Q: The target is a bacterial Fur family ferric uptake regulator: MEQEVFKDMLRKKGLKVTNQRMLVLELMAERPGEHLTAEEIYDLARQSCPEIGLATIYRTVQVLVDLSVIDKVSFDDGFARYELGGFNRESGHHHHHAICSRCQKVFSFKGDLLDTLEQALLDTEGFMVTDHEVKLHGYCRECREKMEEDQDGK

The starting design is an 81-residue minibinder: GFDFLRSMNERELRQYSEAFHEAMVARYEREVRRRLAAEGRDPAKYLDSDDIYPDEFAELNRFLDGFRRRVQRLIRELRAQ

Structure prediction before any mutation:
Amino acid sequence: MEQEVFKDMLRKKGLKVTNQRMLVLELMAERPGEHLTAEEIYDLARQSCPEIGLATIYRTVQVLVDLSVIDKVSFDDGFARYELGGFNRESGHHHHHAICSRCQKVFSFKGDLLDTLEQALLDTEGFMVTDHEVKLHGYCRECREKMEEDQDGK
Amino acid sequence: GFDFLRSMNERELRQYSEAFHEAMVARYEREVRRRLAAEGRDPAKYLDSDDIYPDEFAELNRFLDGFRRRVQRLIRELRAQ
Repeated sequence: MEQEVFKDMLRKKGLKVTNQRMLVLELMAERPGEHLTAEEIYDLARQSCPEIGLATIYRTVQVLVDLSVIDKVSFDDGFARYELGGFNRESGHHHHHAICSRCQKVFSFKGDLLDTLEQALLDTEGFMVTDHEVKLHGYCRECREKMEEDQDGK
Repeated sequence: GFDFLRSMNERELRQYSEAFHEAMVARYEREVRRRLAAEGRDPAKYLDSDDIYPDEFAELNRFLDGFRRRVQRLIRELRAQ
């Protein structure tokens, strides 16, 4: 049970501990590695809180995203999804995502290499980067190896 | 109303629904902040209070629930084809 961890983190961010905030955090914690849409969060939440409204879900996730308690991830399919953020996240580094074009598996990573690119853009073009999002498409190890086997006739 | 939704496929309906819900909640939050400022109340305190205007928020919830049900009905009709 990690309820006290969530309560302490909400208080540290200056947020009141509310039932809807705890509900969203707990259902996400029960599904590690899943990237849930707002509709999926709503459907899960109303299993235990049938009277909860969809606007409540959207407001709750937006507040939690604004304070970096959870992350909002945009996929090529056009749907935003949400995941728990790191409680010990250090400032200045964004989590980036790589998406397998074959199986749609999503991998998170930290991307420090973009600082060099951002400085180069400032130096060469005078463009000051204030934010970025990196989303890479490719093939995960399993799918890449499977495609290589198919190409080799295995 | 929302008759134009009938020309959408399932992916378009789901994408529009997500964008519509986000926009309506964002509009509600901007209006709340505007009203708080006009009343001389600190808008930064909004994050500390979930329901400053609970009747208006309940109306928003009911409206969006009705919209969601319409979208879900259309999706079921498309899947039955």

How does it sit?

A: Every structure and binding outcome here is a computer prediction, with nothing measured. The binder's second helix runs from target D77, F79 and A80 across to target Y58 and R59. A binder loop reaches target R21 and V63, and the third helix lies against the target stretch from G53 to T56, with binder R68 extending to target E39 and D43.

Q: What happens with D51E/N61F?

A: The variant scores far below the starting design and cannot be placed reliably on the target. Binder D51 has no lasting contact, but N61 hydrogen-bonds to the backbone of target L54, A55 and T56. Phenylalanine's ring cannot make those bonds, a plausible cause, though the changes are not separated.

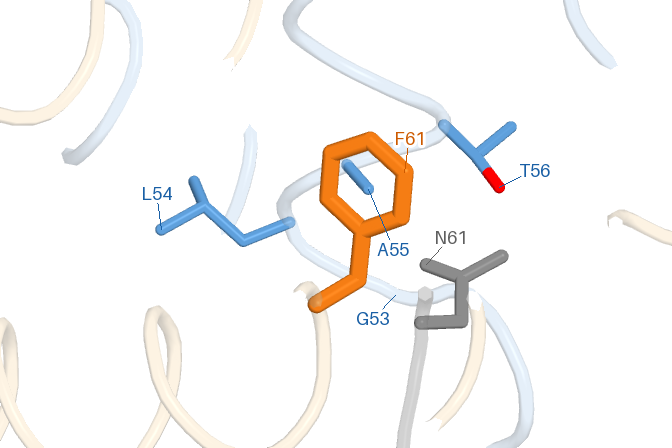
N61F beside target G53, L54, A55 and T56, with the old side chain gray, the new one orange and target residues blue. Throughout, dashed lines are the polar contacts of just the one model drawn; the text follows the consensus of the predictions, so the two can differ.

Q: And L64F/R68H?

A: This pair is predicted to be beneficial and becomes the baseline. Binder L64 touches only target A55, whereas F64 also reaches target L54 and Y58. H68 keeps contact with target L54, giving up arginine's salt bridges to target E39 and D43 but also its closeness to the like-charged target R46. Broader hydrophobic contact and less repulsion could both contribute.

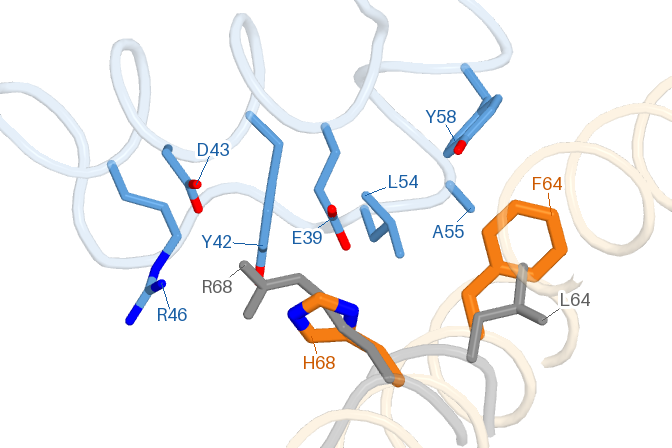
L64F/R68H with target E39, Y42, D43, R46, L54, A55 and Y58.

Q: How does L47F/N61W fare?

A: It is predicted to be strongly deleterious, and no dependable binding arrangement emerges. In the baseline, binder L47 nestles against target L15, V63 and L67, while N61 hydrogen-bonds to target A55 and T56. Either larger ring might crowd its site.

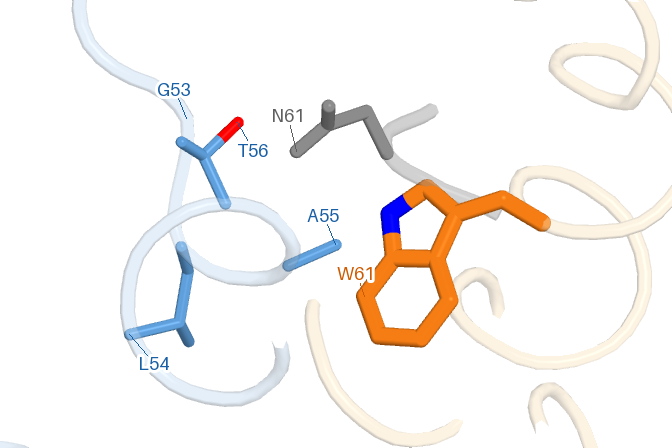
N61W, overlaid on the earlier design's pose, with target G53, L54, A55 and T56.

Q: What about R11H/F64Y?

A: Predicted affinity decreases sharply. Binder H11 rests against target D77 and F79 but lacks arginine's hydrogen bond to the D77 backbone. Y64 keeps only target A55, losing L54 and Y58. Its hydroxyl may suit this hydrophobic patch poorly, though either change could be responsible.

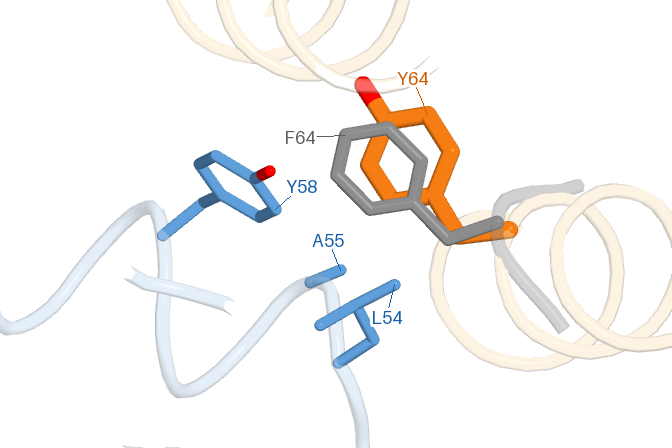
F64Y with target L54, A55 and Y58.

Q: What does F57G do?

A: It is predicted to be neutral, so the baseline stays. Binder F57 lies across target A55, T56 and R59, while glycine only grazes R59. Despite its broad contact, the ring appears dispensable.

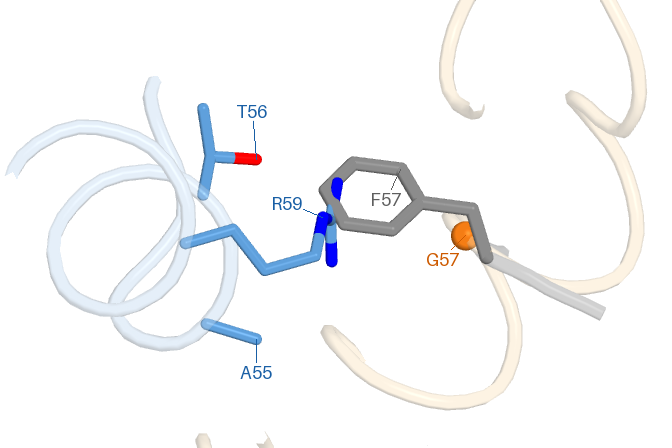
F57G with target A55, T56 and R59.

Q: And E18W/D48Q?

A: The variant scores about level with the baseline and is not kept. Binder E18 touches target F79 and hydrogen-bonds to the backbone of target A80; tryptophan instead leans on target Y58 and A80. Binder Q48 loses aspartate's salt bridge to target R21. New packing may offset the lost polar bonds.

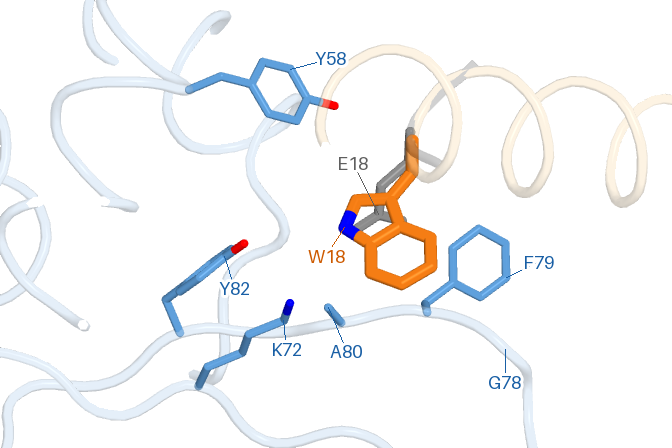
E18W with target Y58, K72, F79, A80 and Y82.

Q: How about Y46D/F57Q?

A: These changes are predicted to destabilize the complex greatly. Binder Y46 hydrogen-bonds to target D66 and, through its backbone, to target R59; aspartate holds neither and may be repelled by D66. Binder Q57 trades the ring's packing for a hydrogen bond to target R59. Since glycine is tolerated there, losing the ring seems an insufficient explanation.

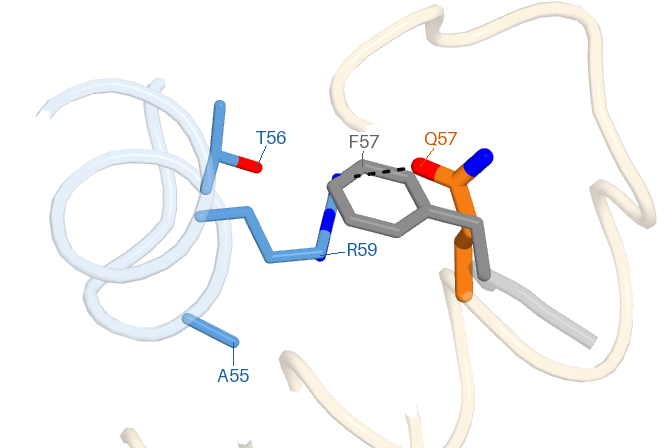
F57Q with target A55, T56 and R59.

Q: What comes of D48Y?

A: Predicted affinity increases, making this the baseline. Binder D48 touches target K16 and forms a salt bridge with target R21. Tyrosine instead settles against target L15, V63 and L67, hydrogen-bonds to target D66 and bonds to R21 through its backbone. A ring with a polar tip seems well matched to a hydrophobic patch edged by an acid, even though binder Y46 loses its own bond to D66.

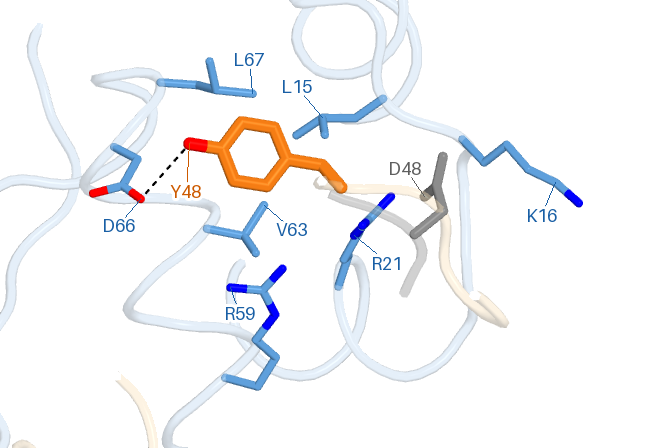
D48Y with target L15, K16, R21, V63, D66 and L67.

Q: And E18A/L60A?

A: The pair scores well below the baseline. Binder A18 gives up contact with target F79 and the hydrogen bond to target A80, and binder A60 no longer reaches target A55. Shortening both side chains probably leaves gaps, although their shares of the loss are unknown.

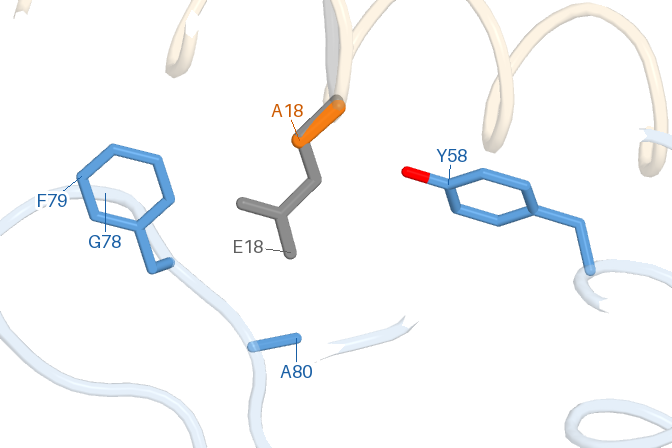
E18A with target Y58, G78, F79 and A80.

Q: What about R14L/Y48N?

A: Predicted affinity is essentially unchanged, and the baseline stands. Binder L14 keeps contact with target F79 but loses arginine's salt bridge to target E39. Binder N48 leaves the hydrophobic patch and hydrogen-bonds to target R21 and the backbone of target G14 and K16. Binder L47 now touches target L15, perhaps compensating.

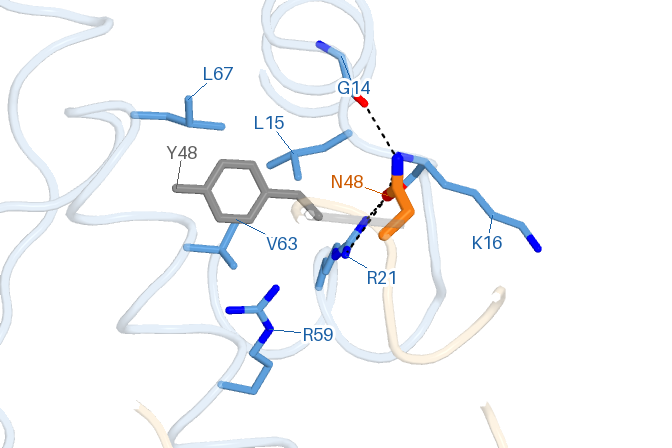
Y48N with target G14, L15, K16, R21, V63 and L67.

Q: How does H21I turn out?

A: It is predicted to be highly deleterious. Like histidine, binder I21 touches target L54 and Y58, so its own contacts do not explain the drop. Nearby, binder V25 loses target Y58 and Q62, suggesting that the branched side chain seats the helix differently from a flat ring.

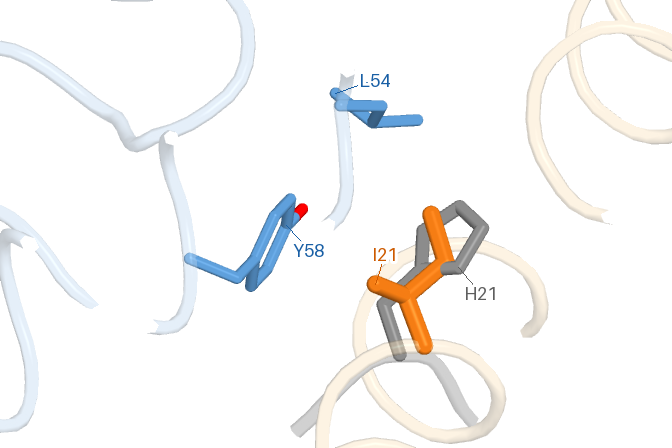
H21I with target L54 and Y58.

Q: And S17A/L60I?

A: Predicted affinity decreases steeply. Binder position 17 has no lasting target contact either way, while I60 loses leucine's contact with target A55. Leucine's shape may matter beyond its hydrophobicity, but an indirect effect of S17A remains possible.

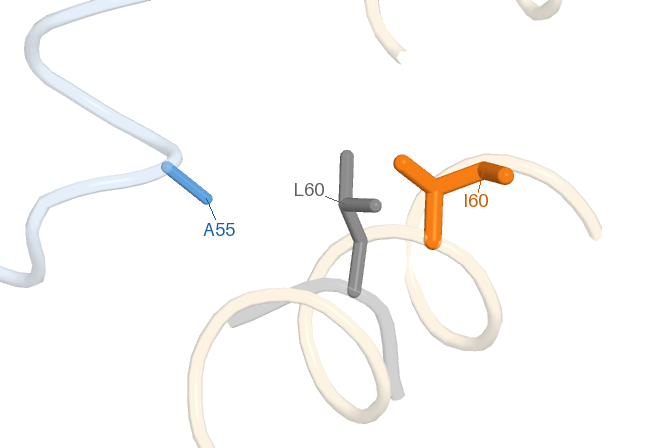
L60I with target A55.

Q: What does E29V/L47I give?

A: The result is predicted to be neutral, and neither change is kept. Binder V29 loses glutamate's salt bridge to target R59 and hydrogen bond to target Q62, but also removes a negative charge near target D66. These effects may cancel. Binder I47 preserves the backbone hydrogen bond to target R59.

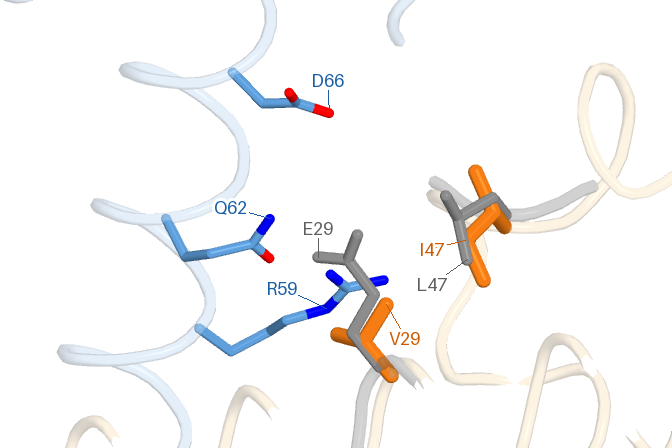
E29V/L47I with target R59, Q62 and D66.

Q: What about L60H?

A: This change is predicted to destabilize the complex severely. Binder H60 leaves target A55 and only brushes target R59, while binder Q15 and E18 lose contact with target F79. Alanine, isoleucine and histidine all miss A55 from this position, suggesting that leucine's fit helps seat the wider interface.

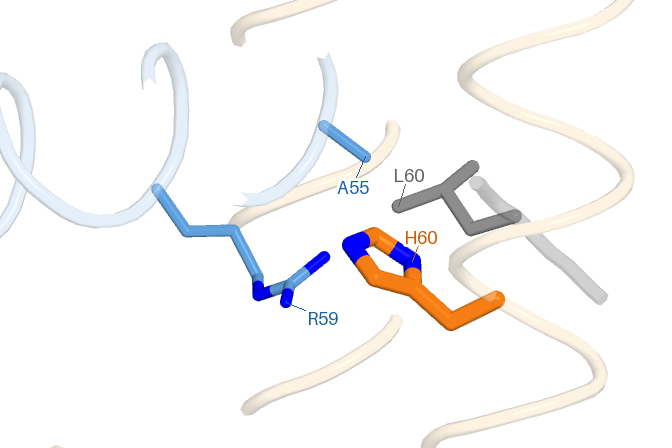
L60H with target A55 and R59.

Q: And L47Q/F57N?

A: The variant scores far below the baseline. Binder Q47 loses the backbone hydrogen bond to target R59, hinting that the loop shifts. Binder N57 bonds to R59 in place of the ring's packing. As with glutamine, a polar residue at 57 accompanies a large loss, but neither is tested alone.

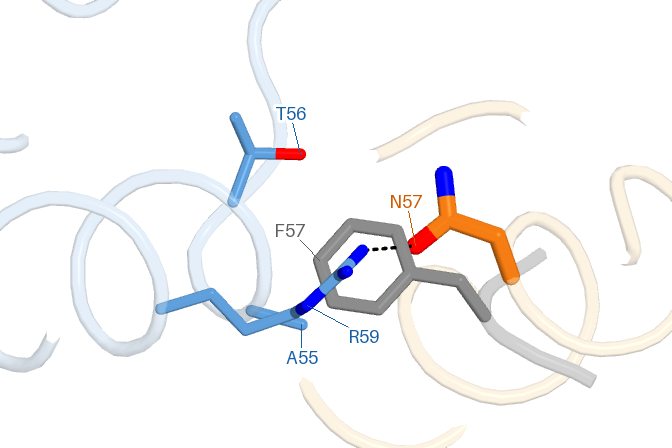
F57N with target A55, T56 and R59.

Q: How does Y48L/F64V do?

A: It is predicted to be very deleterious, leaving the binder's placement uncertain. Binder L48 cannot reproduce tyrosine's hydrogen bond to target D66, and V64 is probably too short to span target L54, A55 and Y58. Either loss, or both, could be decisive.

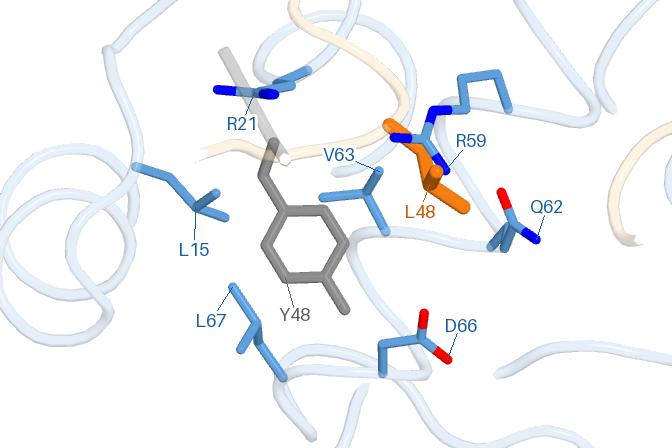
Y48L, overlaid on the earlier design's pose, with target L15, R21, V63, D66 and L67.

Q: What happens with E18Q/E56L?

A: The variant scores above the baseline and replaces it. Binder Q18 keeps glutamate's contacts with target F79 and A80, including the hydrogen bond, and binder position 56 stays off the target. Those contacts do not explain the gain. Removing negative charge may help, as may a new salt bridge between binder D50 and target R59.

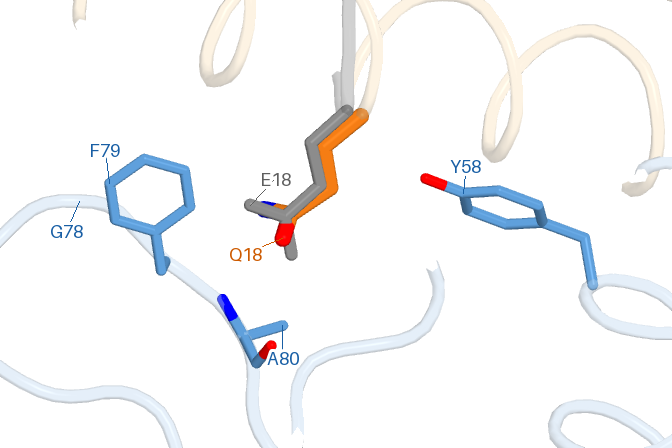
E18Q with target Y58, G78, F79 and A80.

Q: And Y48N by itself?

A: Predicted affinity decreases, so tyrosine stays. Binder N48 again bonds to target G14, K16 and R21, giving up target L15, V63, L67 and D66. Here those bonds apparently fall short of replacing the ring. The earlier neutral result includes R14L and uses a different baseline, so tyrosine's advantage may depend on context.

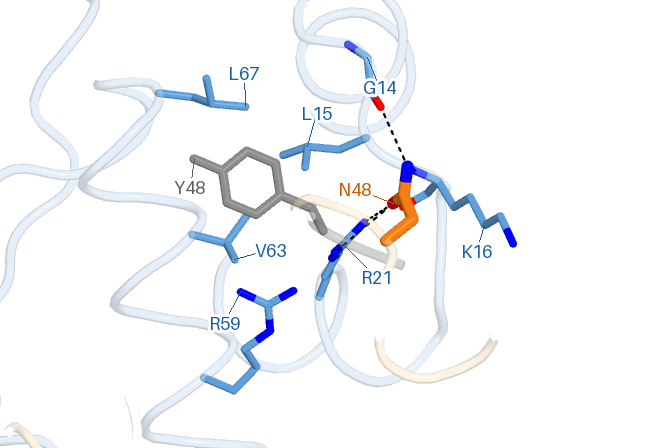
Y48N with target G14, L15, K16, R21, V63 and L67.

Q: Which design comes out best overall?

A: The one carrying E18Q/D48Y/E56L/L64F/R68H, which scores far above the start and has a confidently predicted interface: GFDFLRSMNERELRQYSQAFHEAMVARYEREVRRRLAAEGRDPAKYLYSDDIYPDLFAELNRFFDGFHRRVQRLIRELRAQ

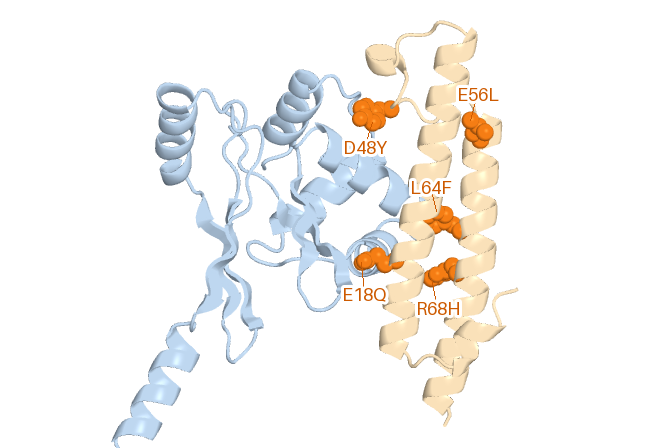
The final complex, with the target pale blue, the binder pale orange and side chains that differ from the start as orange spheres.

Q: What does this target want from a binder?

A: The predictions favor close-fitting cover of the patch at target L54, A55 and Y58, supplied by binder H21, L60 and F64, with H68 alongside. At target L15, V63 and L67, they favor tyrosine at binder position 48, whose hydroxyl can reach target D66. Near target F79 and A80, the best design has glutamine at binder 18, offering both packing and a hydrogen bond. Binder R11 and Q15 bond to the backbone of target D77, while binder D50 and the backbone of L47 engage target R59.

The predictions argue most directly against isoleucine at binder 21 and histidine at 60. Paired changes also suggest avoiding other replacements of L60, aromatics at 61, tyrosine or valine at 64, alanine at 18, aspartate at 46, phenylalanine or glutamine at 47 and amides at 57. Binder positions 14 and 29 look more forgiving, and 57 tolerates glycine. Overall, the predictions favor side chains shaped to the hydrophobic patches, even at the cost of a salt bridge.